The target is pyridoxamine 5'-phosphate oxidase from a bacterium of the Terrabacteria group. Its binding site spans helices, strands and loops, and the binder is a helical miniprotein of 83 residues.

Target sequence: MINININLYTSEVINMKLTEEMKELVKTELAYIATADNEGNPNVGPKRTMRVLDDTHLIFCENTDGKHHANIKANGKISVTFIQREKNFGFRFDGIAKSYTDEEHMELAKEKAGVRPKAAAVIIEIKTIYTMASGPKAGKLYVEE

Starting binder sequence: MLTDAEVDHIYDVLDHDLFDDDEAKSAFYLDFAEKALREYRQTGSENPEMLVYDLLNAARFVDPDDPRLLRLRRELEEAVARH

Predicted starting complex, target first:
Amino acid sequence: MINININLYTSEVINMKLTEEMKELVKTELAYIATADNEGNPNVGPKRTMRVLDDTHLIFCENTDGKHHANIKANGKISVTFIQREKNFGFRFDGIAKSYTDEEHMELAKEKAGVRPKAAAVIIEIKTIYTMASGPKAGKLYVEE
Amino acid sequence: MLTDAEVDHIYDVLDHDLFDDDEAKSAFYLDFAEKALREYRQTGSENPEMLVYDLLNAARFVDPDDPRLLRLRRELEEAVARH
């Protein structure tokens, strides 16, 4: 058991759960992901099959087996955004992605995305959530009230 | 109802941009969005609902003012409001 100061009881994880508002954006908005290789070279692009796996994980189908997948296999670092442009509002999820090719994970991705991955099932453990908005909350760490 | 083969094909098109012109892209996206929306209305299932969002988002990138796109977005919103 790790003791934390008086503002953090004995909890090891705080504010890492997807809210219903966040889950709605995952449903309605196109996910854009960012990854980097071990030298820090970034890559950015969309993943259309990004879905909620559970309150602390996202899942998507890796279909193209390109640079994002290579980066994920090398270091797992990932950032994912969902933005409602008409409201200038959204969320960024920073996390660790793991790639799976076994039948159990491939079928899980098919269940959640409605389509079987062509290359791999990728599961993201969410580590940090940020609000992405205009105004005073821009770029700030998400804090549930 | 959309088959697994149709869904696979839809995501192949979305991932690989298989059409040469915007009219063909919009027709493909919106035809399948309409079919997926009918399935959603009949079943209430999350997978056809998600497919409608994916297809309408792709069509919006091609022509955000397409009257068929705007109609299907409105119909999706109405269907979601019912459950």

The site is rich in basic side chains, including K27, R48, R51, K110 and K118, interspersed with small residues such as T28, T49, T64, G114 and V115. The starting binder meets it with helices 1 and 3. All structures and changes in binding described here are computed predictions, and none has been checked by experiment. Each design is made from the parent sequence, meaning the best one up to that point.

The expectation is that N57S leaves binding about unchanged. In binder helix 3, N57 hydrogen-bonds to the backbone of target T28, whereas the shorter serine only grazes target L30 and R48. That hydrogen bond appears to contribute little, and the parent sequence stays as it is.

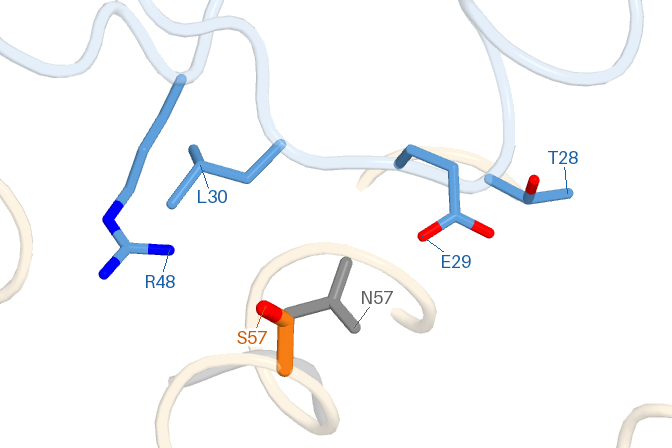
N57S beside target T28, E29, L30 and R48, with the old side chain in gray, the new one in orange and target residues in blue. Each close-up shows one of several predicted models, with close polar atoms joined by dashes; the text counts only contacts that most of the models share.

Y11F is predicted to give a roughly equal binder and is not adopted. In helix 1, Y11 rests against target T49 and V115 and hydrogen-bonds to R51. Phenylalanine loses that bond but keeps the packing and extends it to target R48. Elsewhere, binder D15 trades target N63 for a salt bridge with R48 and binder E46 meets target K27, while binder V7 and D54 lose target V115 and R51, respectively. These gains and losses may cancel.

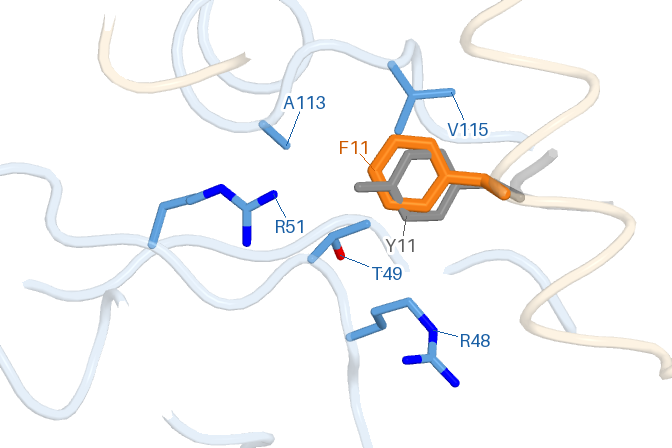
Y11F among target R48, T49, R51 and V115.

Versus the parent sequence, L14F is predicted to bind better, and it is carried forward. Both side chains lie against target R48 from helix 1, and binder D15 now also packs against target T64. The ring may offer the arginine a broader surface in this background, although the gain could also be indirect.

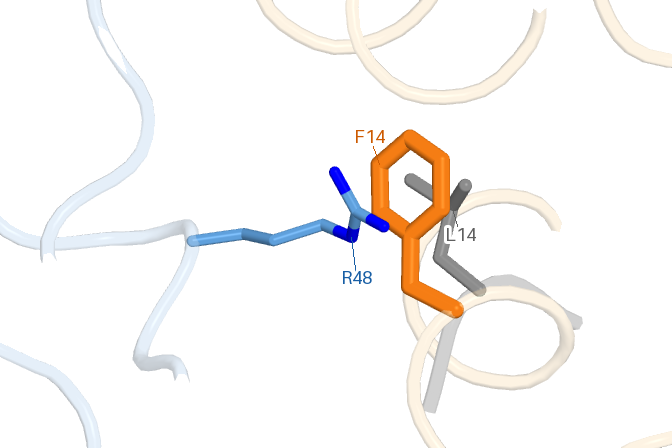
L14F next to target R48.

H16F+M50L+V80A is expected to strengthen binding and becomes the parent sequence. In helix 1, F16 packs against target T64, where histidine has no lasting contact. In helix 3, L50 preserves the packing of methionine against target K27 and R51, and nearby binder N47 settles onto target G114. Position 80, in helix 4, stays off the interface. The new F16 contact is a plausible contributor, but no design separates the three replacements.

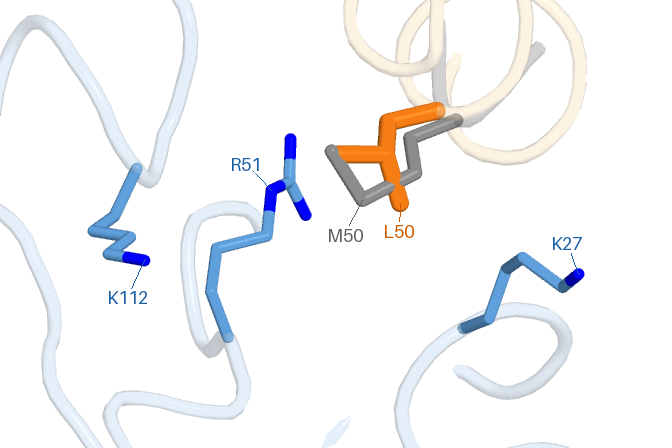
M50L with target K27, R51 and K112.

Made in this new background, Y11F yields a weaker predicted binder, so tyrosine stays. The ring still covers target T49 and V115, but the hydrogen bond to R51 disappears, as does the contact of binder N47 with target G114. No new contacts offset the losses this time, which may explain why the same replacement fares differently.

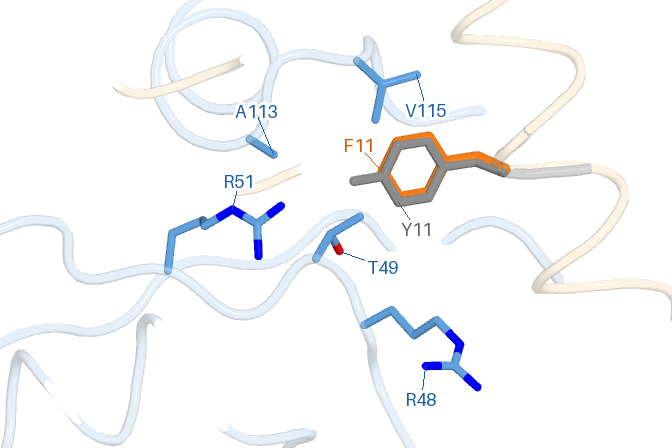
Y11F shown against target R48, T49, R51 and V115.

Compared with the parent sequence, D12W+D15L+D54V is computed to bind far worse and is discarded. In the parent, binder D12 and D54 form salt bridges with target K118 and R51, respectively, while binder D15 hydrogen-bonds to target N63 and leans on T64. The variant cannot be placed reliably on the target. Exchanging carboxylates for hydrophobic groups probably spoils the match to this basic, polar surface, though the cost of each replacement is unknown.

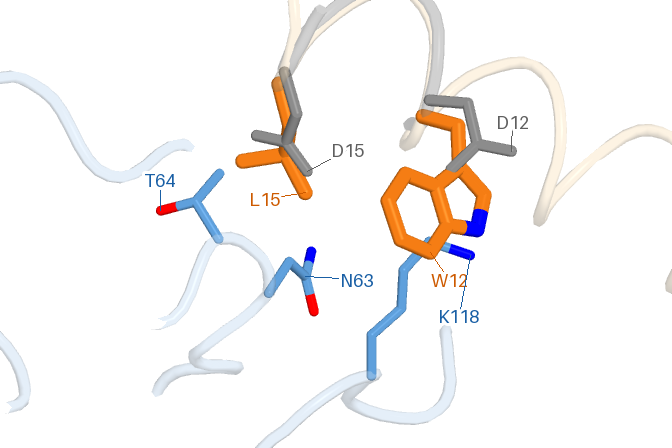
D12W and D15L laid onto the parent's pose, with target N63, T64 and K118.

The prediction for D12P is that it weakens binding greatly, and it is rejected. The salt bridge to target K118 is removed, and no dependable binding mode emerges. Proline also lacks a backbone amide hydrogen and may distort helix 1, so the loss cannot be assigned to charge alone.

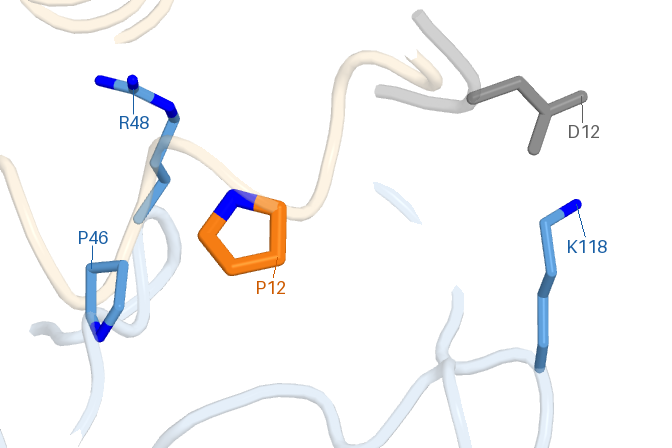
D12P laid onto the parent's pose, near target P46, R48 and K118.

D4A+N47S leaves a much weaker binder in the prediction, and neither replacement is kept. Alanine removes the salt bridge from D4, early in helix 1, to target K110. In helix 3, N47 packs against target G114 and here hydrogen-bonds to the backbone of E111, whereas serine merely brushes G114. New packing of binder D15 against target N63, and of binder F16 against target K118, does not compensate. Either replacement, or both, could be responsible.

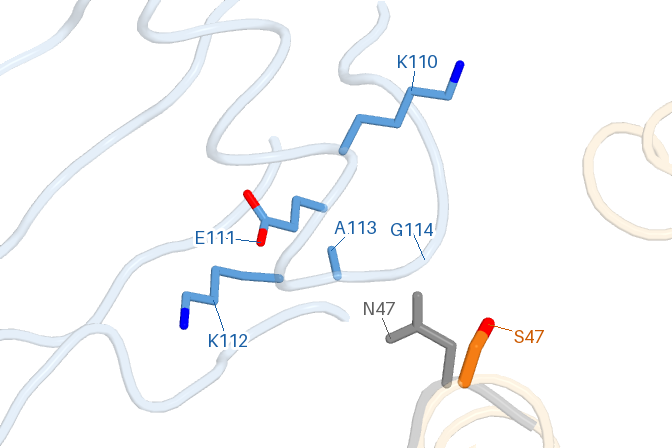
N47S beside the target segment from K110 to G114.

Relative to the parent sequence, F14L+D20E is modelled as binding better, and both replacements are carried forward. The restored leucine still packs against target R48, and its backbone now hydrogen-bonds to that residue, while binder D15 loses its packing against target T64. Binder position 20 lies in a loop with no persistent target contact before or after. The backbone bond may help, but given the earlier gain from L14F and the accompanying D20E, leucine cannot be called superior in itself.

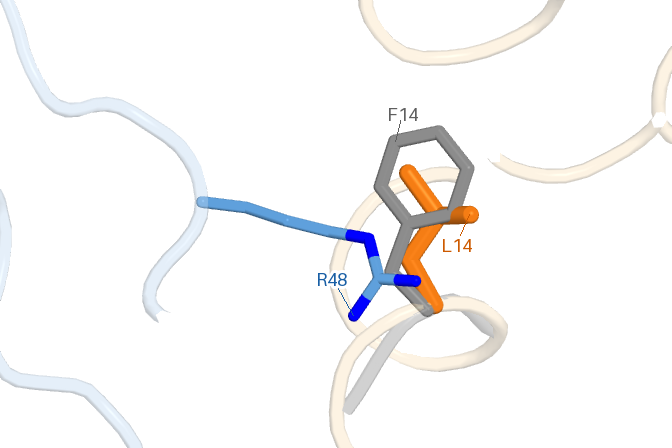
F14L next to target R48.

N47E is expected to weaken binding and is dropped. Both side chains pack against target G114, so the contacts do not explain the difference. One possibility is that a carboxylate sits poorly near target E111 and the neighbouring backbone carbonyls.

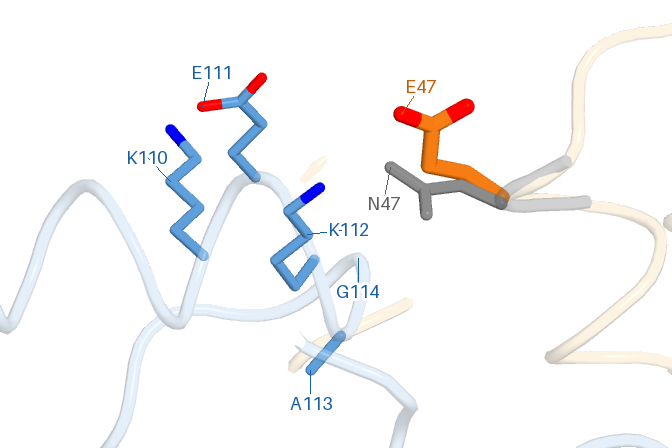
N47E beside target residues K110 to G114.

D8F makes for a poorer predicted binder and is set aside. In helix 1, D8 only skims target V115, whereas phenylalanine packs against target K118, as binder D12 and F16 now do too. The added packing brings no net benefit, perhaps because it costs a negative charge near a lysine.

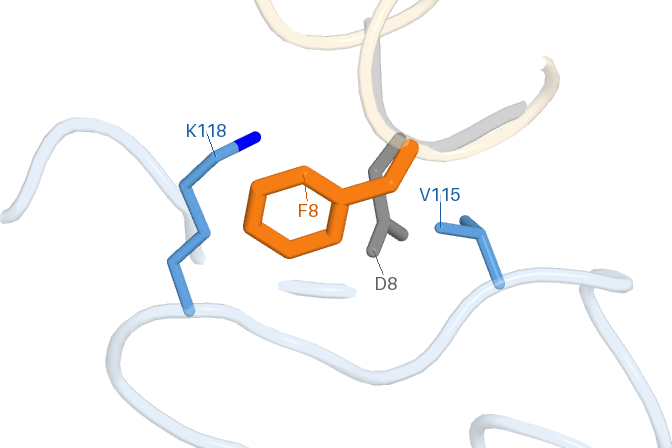
D8F with target V115 and K118.

Against the parent sequence, Y11M is predicted to bind far worse and is not retained. Tyrosine supplies packing against target T49 and V115 and a hydrogen bond to R51, while the methionine variant has no well-defined position on the target. Since phenylalanine is less damaging, the rigid aromatic ring probably matters in addition to the hydroxyl.

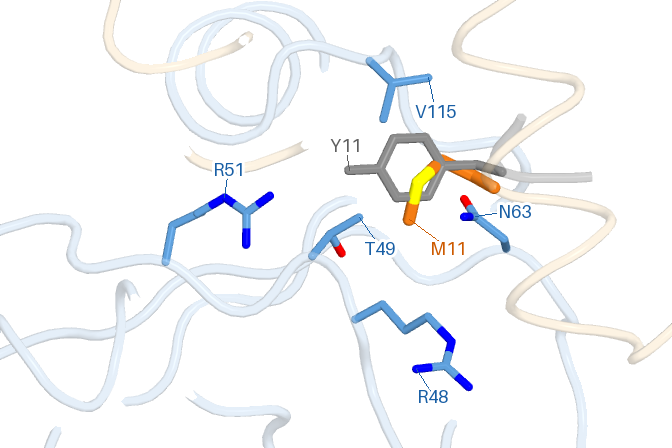
Y11M among target R48, T49, R51, N63 and V115.

The expectation for L50E is weaker binding, so leucine remains. Glutamate keeps the packing against target R51 and adds a salt bridge to it, and binder N47 gains a hydrogen bond to the backbone of target K112, but the packing against target K27 is lost. The position seems better served by a nonpolar side chain, such as leucine or methionine, that can lie along the aliphatic parts of both K27 and R51.

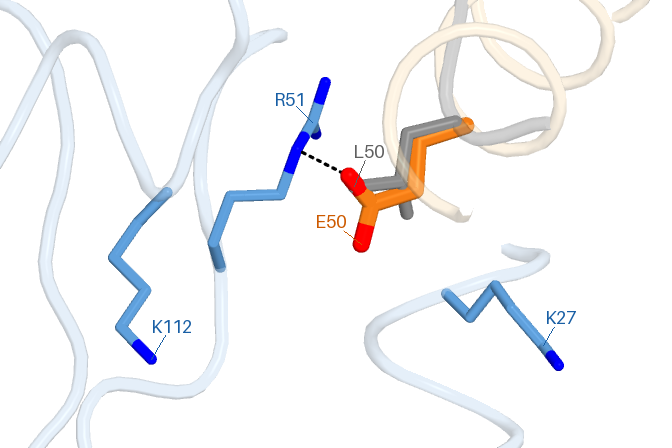
L50E with target K27, R51 and K112.

R60A is computed to leave the binder weaker and is not adopted. From helix 3, R60 forms salt bridges with target E29 and E86, which alanine can neither reach nor pair with. This acidic patch apparently rewards a positive charge, despite the basic character of the site overall.

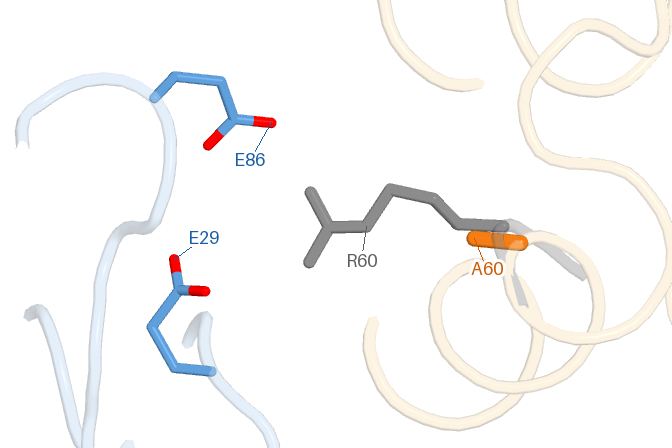
R60A with target E29 and E86.

Versus the parent sequence, N47H is predicted to bind better, and it is carried forward. Histidine maintains the packing against target G114 and hydrogen-bonds to the backbone of E111, a bond that asparagine shows only in some of the modelled structures. A donor that reaches this carbonyl more consistently would fit the other results, since serine is shorter and charged glutamate cannot donate.

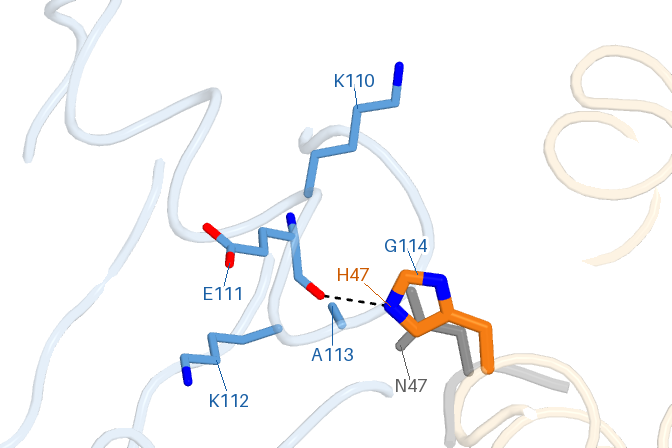
N47H beside target residues K110 to G114.

D4E+D21S+L51H is expected to weaken binding severely and is discarded. In the parent, binder D4 now has only a marginal contact with target K110, and neither D21 in a loop nor L51 in helix 3 engages the target steadily. No trustworthy complex is obtained for the variant, and the old contacts do not account for so large a loss. A polar histidine at position 51 might disturb the binder's own packing, but that replacement is not tested alone.

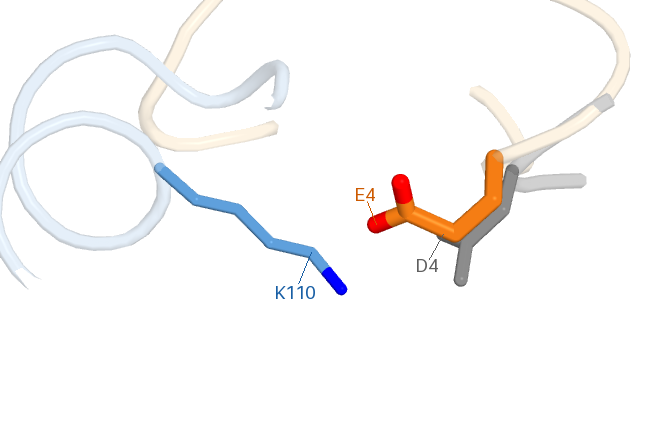
D4E laid onto the parent's pose, near target K110.

D31G gives a binder predicted to be about as good, and the parent sequence stands. The position lies in helix 2, away from the target with either residue, which is consistent with the neutral result.

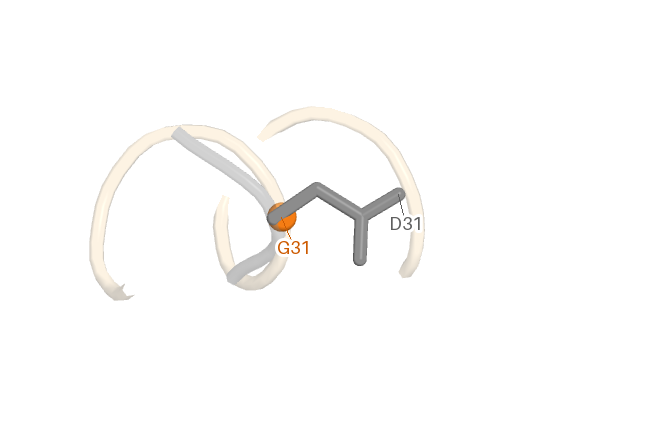
D31G, with no target residue close enough to be drawn.

The best design overall is the one obtained with N47H, and it is predicted to bind far better than the starting sequence. It carries H16F+D20E+N47H+M50L+V80A, with position 14 back at leucine. Its confidently modelled interface also includes a salt bridge from R73 in binder helix 4 to target E29.

Final binder sequence: MLTDAEVDHIYDVLDFDLFEDDEAKSAFYLDFAEKALREYRQTGSEHPELLVYDLLNAARFVDPDDPRLLRLRRELEEAAARH

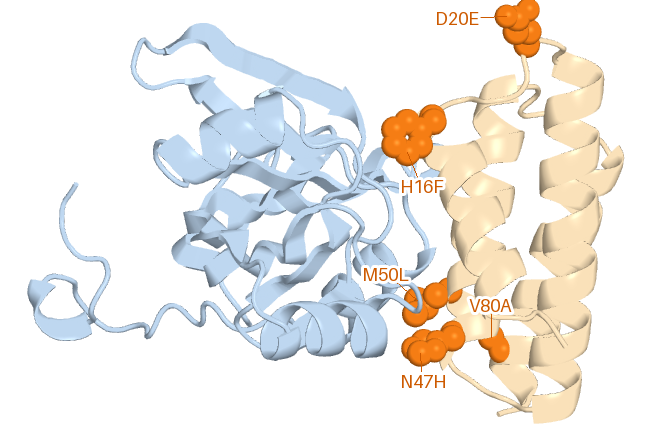
The whole final complex, with the target in pale blue, the binder in pale orange and the side chains that differ from the start as orange spheres.

For this target, the predictions favor an interface carried by binder helices 1 and 3. On helix 1, they favor tyrosine at position 11, with its ring against target T49 and V115 and its hydroxyl toward R51. Around it, the preferred design has a hydrophobic residue at 14 against target R48, phenylalanine at 16 against target T64, and aspartates at 12 and 15 facing target K118 and N63. On helix 3, they favor histidine at 47 for the target backbone at E111, a nonpolar residue at 50 across target K27 and R51, an acid at 54 for R51, and arginine at 60 for target E29. Support for positions 15, 16 and 54 comes only from combined replacements, and binder V7, E49, Y53 and R73 make contacts but are never varied.

Binder positions 31 and 57 tolerate the replacements tried. The predictions disfavor removing the ring at 11, putting proline at 12, placing glutamate at 47 or 50, trimming the arginine at 60, and exchanging the interface aspartates for hydrophobic residues. They also suggest that a new contact or salt bridge should be weighed against whatever the old side chain provides.